# Fitting a minibinder to the toxin RelE

How can a small helical protein cover exposed hydrophobic side chains while accommodating the charged and polar groups among them? That is the problem at this largely helical site on the addiction module toxin RelE from Prevotella.

Target sequence: MVTFNYTEEFLRQAKRLAKRYRSLADDINDLQYELMKNPEAGVSLGGGKRKIRLGVKSKGGGKRGGLRIITLNVVIETTDTCINLLTIYDKKEIKNVSEEYINQIIRSLK

Starting 70-residue binder: SIQTEFMAFILDIADDKDIELALEALAFYSEFNTFVGENYGDLSKSSYRKARELLQDSFEKFKRLYEERQ

A model of the two together, with the target as the first chain:
Amino acid sequence: MVTFNYTEEFLRQAKRLAKRYRSLADDINDLQYELMKNPEAGVSLGGGKRKIRLGVKSKGGGKRGGLRIITLNVVIETTDTCINLLTIYDKKEIKNVSEEYINQIIRSLK
Amino acid sequence: SIQTEFMAFILDIADDKDIELALEALAFYSEFNTFVGENYGDLSKSSYRKARELLQDSFEKFKRLYEERQ
């Protein structure tokens, strides 16, 4: 079973990006269903952290120039995974988020 | 879809003073989507209709809670 947990930081960044990308709410909804089918989507950053490309329909391009979501996947039992959506960012604004920034968000999960 | 509208509402209200309400709504939204996604092929039409009505009712509840805080 796959469950989802969103952080305050994810929501803050998603709200900001939604003002620029009108399809973002729909894109996030689609991603949640995609992650239910493939919880290991994206590229592993180690320690259960993953980087996922989010295609943005209102951006008009492919996934190459899209948004990025950082997740922390926690296996609760052999079959259950909690996907923590830690943050979302635009490659046009920042190439990569720092390990320090990610670790600060993870510490807020308590 | 109602799920997309609910997420759009959540993103729209997620200012610092309402962040906790937005997170509460998002938790419900995510639980609903997980339930539907895992049970879609097994749900009868009446069960799915009831689940969708609960989502709509919850969406209206969160809208009222947000309005009361303004």

Every structure and effect on binding here is computed, with no laboratory measurement. Each step edits the reference, meaning the best design so far. Edited residues always belong to the binder.

## The two ends of the interface

Step 1. Thr34, in the second helix, rests against target Met1 and hydrogen-bonds to the backbone of target Val2. What does Thr34Ile do?

Result: The variant is expected to be a stronger binder and becomes the reference. Ile34 lies against target Phe4 and Met36, and binder Ser30 gains a hydrogen bond to target Gln32. These greasy neighbours probably suit isoleucine better than threonine.

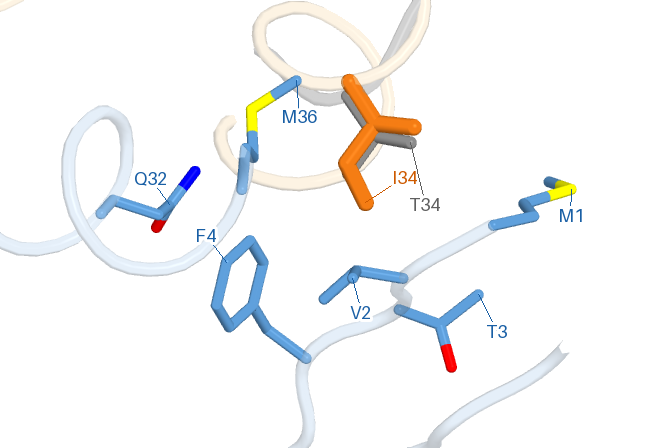
Thr34Ile near target Phe4 and Met36, with the old side chain gray, the new one orange and target residues blue. Throughout, dashed lines are the polar contacts of just the one model drawn; some don't hold up in repeat predictions, and the text doesn't count them.

Step 2. In the first helix, Thr4 touches target Ala25 and Asp26, hydrogen-bonding to the latter. Does Thr4Ile work here?

Result: It is predicted to be very harmful. Ile4 touches only target Asp26, without the hydrogen bond. The larger side chain may fit poorly.

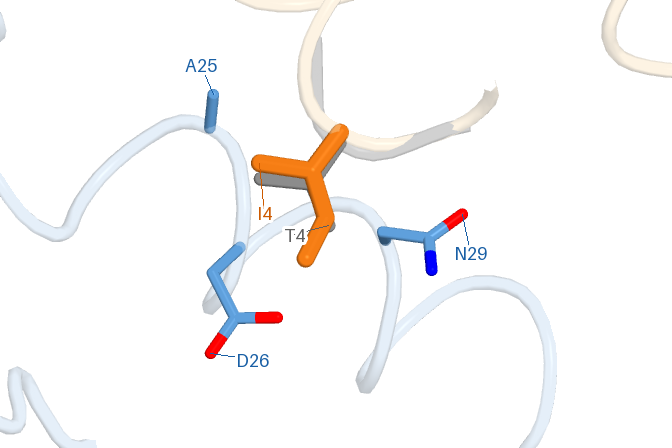
Thr4Ile beside target Ala25, Asp26 and Asn29.

## Around target Leu11

Step 3. Leu26, in the second helix, nestles against target Tyr6 and Leu11. How does Leu26Tyr fare?

Result: It is far inferior by the score. Tyr26 keeps both contacts and adds a hydrogen bond to target Tyr6, but binder Ser30 leaves target Phe4. The ring may disturb nearby packing.

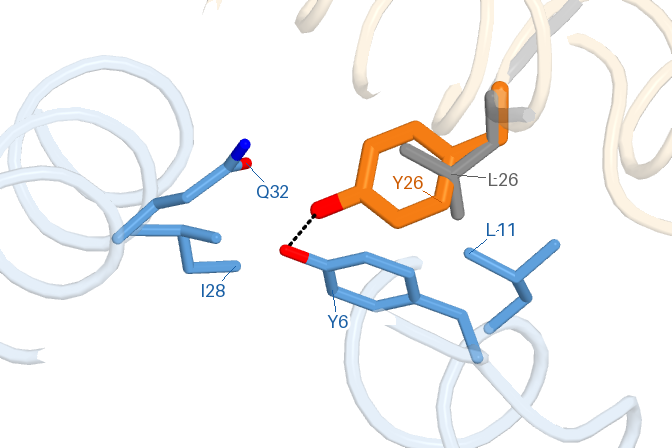
Leu26Tyr with target Tyr6 and Leu11.

Step 4. Earlier in that helix, Ile19 contacts target Glu8 and Leu11. What about Ile19Tyr?

Result: A much weaker binder is expected. Tyr19 also reaches target Arg12, and binder Asp15 gains a salt bridge to target Lys19, while binder Asp12 loses its backbone hydrogen bond to target Lys15. These shifts do not clearly explain the drop.

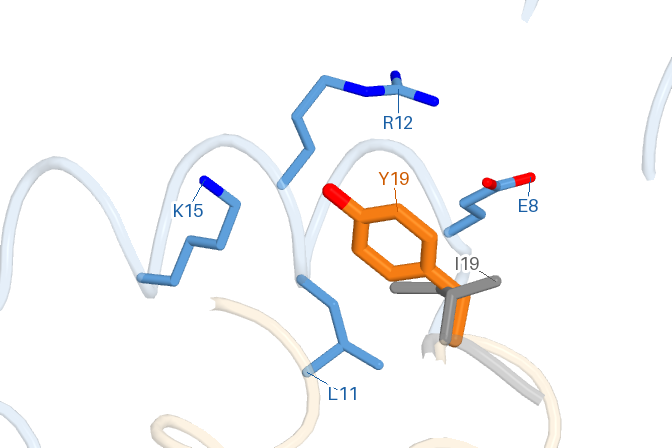
Ile19Tyr near target Glu8, Leu11 and Arg12.

Step 5. The first helix's Leu11 sits on target Ala14 and Ala25, while the loop's Asp15 grazes target Lys15. What follows from Leu11Tyr with Asp15Lys?

Result: The pair is predicted to be very harmful, leaving no reliable model of the complex. Crowding by tyrosine or repulsion between lysines could be responsible.

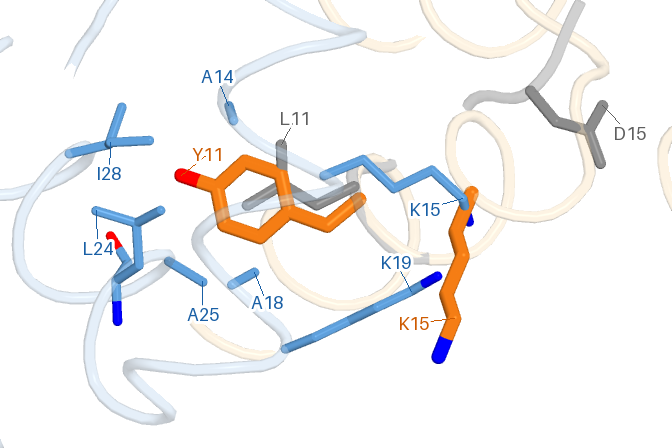
Leu11Tyr and Asp15Lys laid onto the earlier pose, near target Ala14, Lys15 and Ala25.

Step 6. Ile10, in the first helix, hardly reaches target Leu11, whereas Leu26 meets both it and target Tyr6. How do Ile10Leu and Leu26Val do together?

Result: They are far inferior by the score, and the binder's placement is uncertain. Valine may be too short, though neither edit is tested alone.

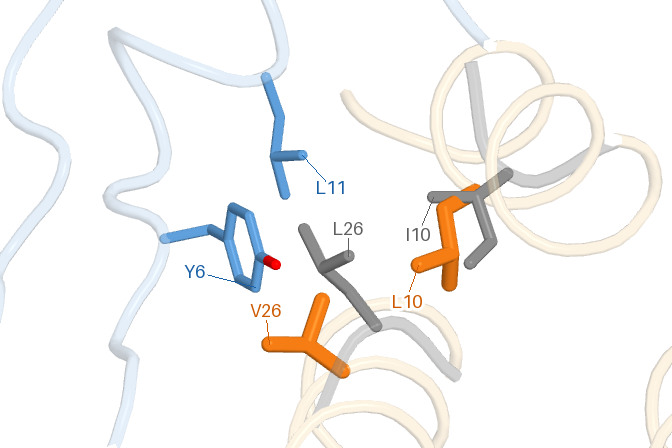
Leu26Val and Ile10Leu with target Tyr6 and Leu11.

## Along the binder's helices

Step 7. Thr4 still touches target Ala25 and hydrogen-bonds to target Asp26. What would Thr4Val change?

Result: The edit is predicted to be helpful and joins the reference. Val4 contacts target Ala25, Asp26 and Asn29. Valine and isoleucine both lack the hydroxyl, so keeping threonine's size probably matters more than keeping its hydrogen bond.

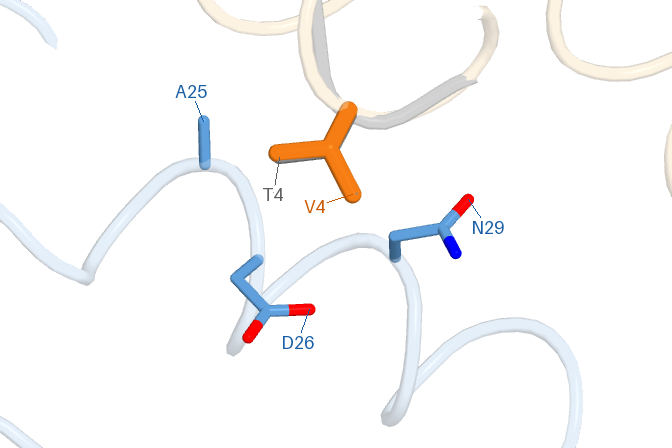
Thr4Val beside target Ala25, Asp26 and Asn29.

Step 8. Val36, in the second helix, only brushes target Tyr33. What is the effect of Val36Pro?

Result: The variant is expected to bind much more weakly and has no dependable pose. Proline lacks a backbone amide hydrogen and probably disrupts the helix.

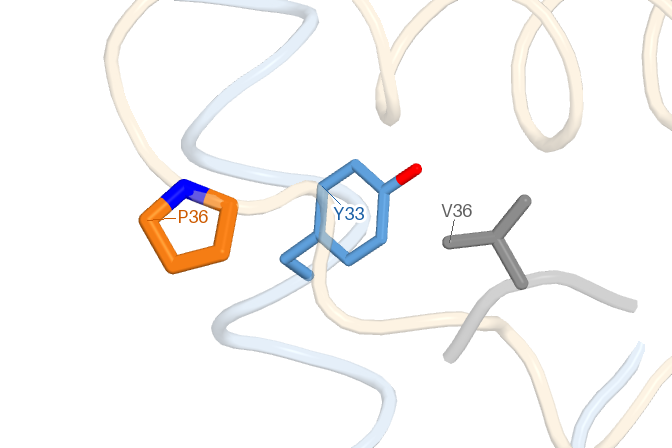
Val36Pro laid onto the earlier pose, near target Tyr33.

Step 9. In the same helix, Ala22 makes slight contact with target Leu11. How does Ala22Ser compare?

Result: It is far inferior by the score, with no trustworthy bound arrangement. A hydroxyl may be costly in these hydrophobic surroundings.

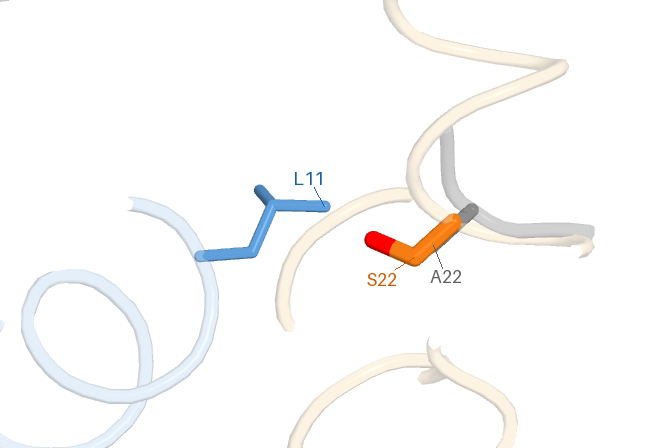
Ala22Ser laid onto the earlier pose, near target Leu11.

## The loop and its neighbours

Step 10. Asp12 ends the first helix with a backbone hydrogen bond to target Lys15, and the loop's Ala14 touches target Leu11 and Lys15. What do Asp12Ile and Ala14Leu bring?

Result: Together they are predicted to be very harmful, and the pose becomes uncertain. Either might distort the turn between the helices.

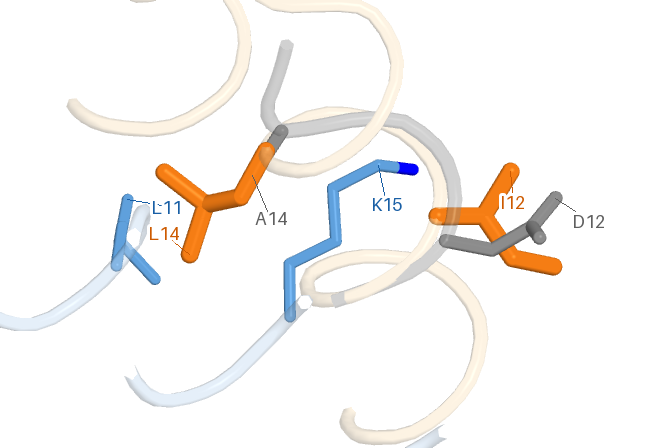
Asp12Ile and Ala14Leu laid onto the earlier pose, by target Leu11 and Lys15.

Step 11. What happens when Ala14Tyr puts a ring against target Leu11 and Lys15?

Result: Expect a much weaker binder. Tyr14 keeps those contacts, reaches target Arg12 and forms a backbone hydrogen bond to target Lys15. However, binder Asp16 loses its salt bridge to target Arg12 and binder Met7 leaves target Ile28, suggesting that the ring shifts the binder.

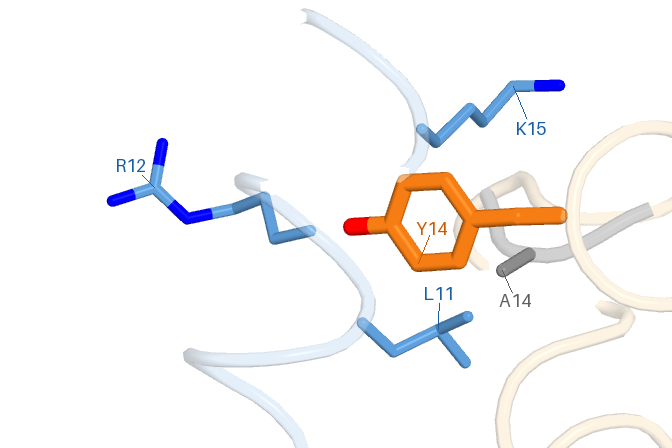
Ala14Tyr among target Leu11, Arg12 and Lys15.

Step 12. Tyr29, in the second helix, hydrogen-bonds to target Asn29 and leans on target Gln32. How does Tyr29Phe perform with Ala14Phe in the loop?

Result: The combination is far inferior by the score and cannot be placed with confidence. Bulk at position 14 is a plausible cause, but the edits are not separated.

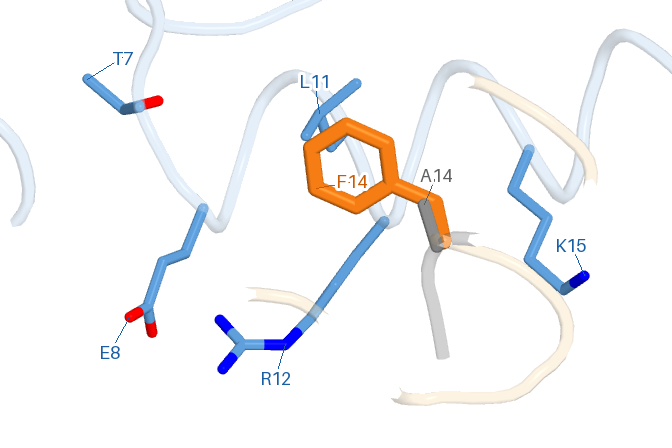
Ala14Phe laid onto the earlier pose, near target Leu11, Arg12 and Lys15.

Step 13. Just past the loop, Glu20 lies near the like charge of target Glu8, while Val36 skims target Tyr33. What comes of Glu20Leu plus Val36Tyr?

Result: A large harmful effect is predicted, with no reliable pose. Removing a like charge ought to help, so the contacts leave this unexplained.

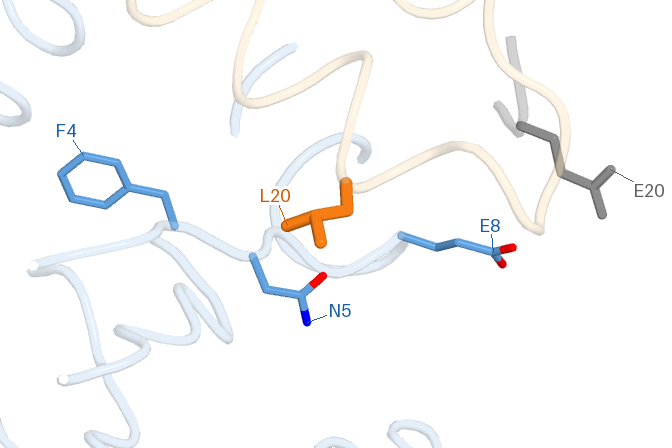
Glu20Leu laid onto the earlier pose, near target Glu8.

Step 14. With Ala14 still against target Leu11 and Lys15, what does Ala14Leu do alone?

Result: It too is expected to be a much weaker binder, with an uncertain placement. This edit alone could account for step 10, and the loop seems to need a small residue here.

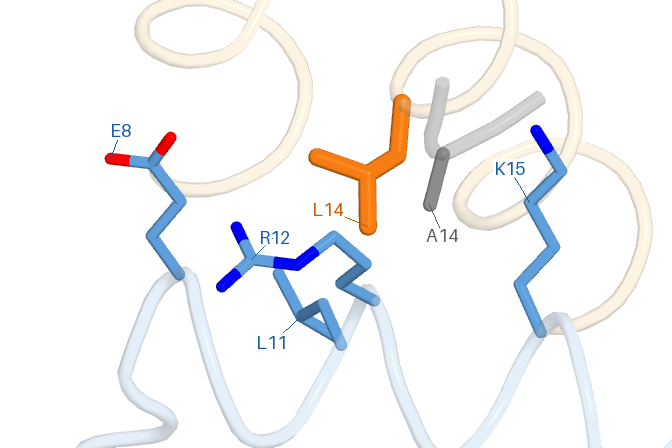
Ala14Leu with target Leu11, Arg12 and Lys15.

## Facing the target helix from Ala25 to Lys37

Step 15. Met7, in the first helix, lies on target Ala25 and Ile28. Ser30, in the second, touches target Phe4 and hydrogen-bonds to target Gln32. How do Met7Phe and Ser30Ile fare?

Result: They are far inferior by the score, and no convincing complex emerges. Added bulk at either position, or the loss of serine's hydroxyl, may be to blame.

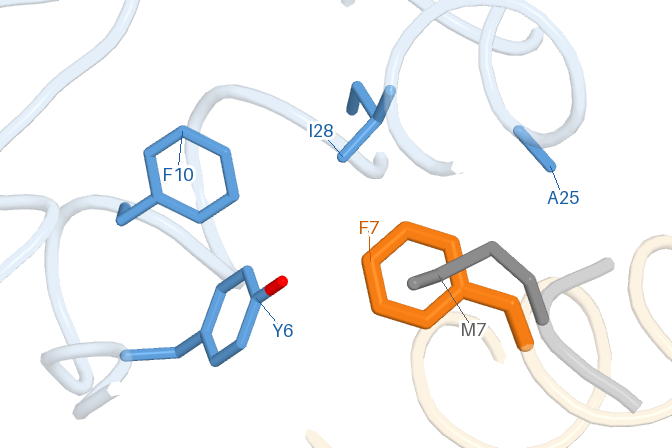
Met7Phe laid onto the earlier pose, near target Ala25 and Ile28.

Step 16. Tyr29 meets target Asn29 and Gln32, while Gly37, further along the second helix, scarcely reaches target Tyr33 and Met36. What about Tyr29Leu with Gly37Tyr?

Result: The pair is predicted to be helpful and becomes the reference. Leu29 makes no consistent target contact, while Tyr37 spreads over target Tyr33, Met36 and Lys37. Binder Val4 leaves target Asn29, and binder Leu11 leaves target Ala14. Covering fresh surface may explain the gain, although neither edit is isolated.

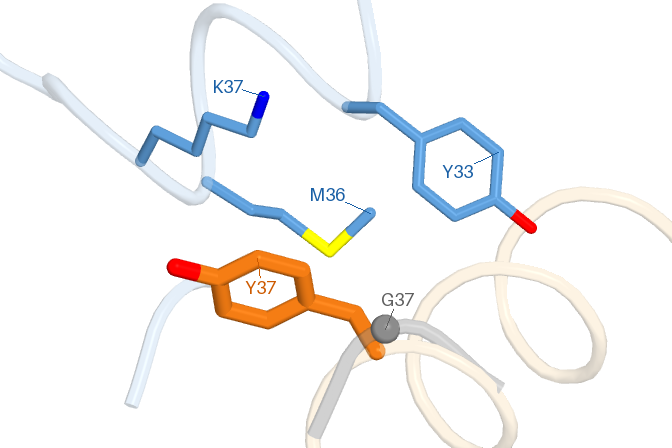
Gly37Tyr with target Tyr33, Met36 and Lys37.

## What this target wants

The best design carries Thr4Val, Tyr29Leu, Thr34Ile and Gly37Tyr. It is far superior to the start by the score, and its interface is predicted with confidence.

Final sequence: SIQVEFMAFILDIADDKDIELALEALAFLSEFNIFVYENYGDLSKSSYRKARELLQDSFEKFKRLYEERQ

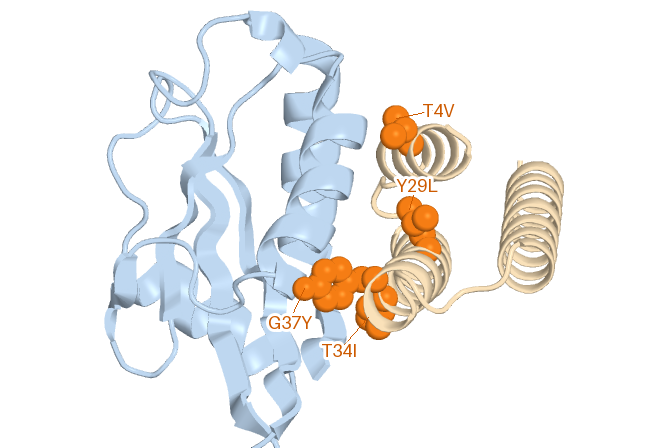
The final complex, with the target pale blue, the binder pale orange and side chains that differ from the start as orange spheres.

The predictions favor aliphatic side chains at binder positions 19, 23 and 26 around target Leu11, with small alanines at binder positions 14 and 22. On the binder's first helix, Val4, Met7 and Leu11 cover target Ala25. At the other end, the models favor isoleucine at binder position 34 against target Phe4 and Met36, and tyrosine at 37, at least alongside binder Leu29.

The modelled polar anchors are binder Asp12's backbone with target Lys15, binder Asp16 with target Arg12, and binder Ser30 and Asn33 around target Gln32.

The predictions argue against tyrosine at binder positions 19 and 26, bulk at 14, isoleucine at 4, serine at 22 and proline at 36. Hydrophobic side chains appear to help where there is room, while extra contacts alone do not ensure better predicted binding.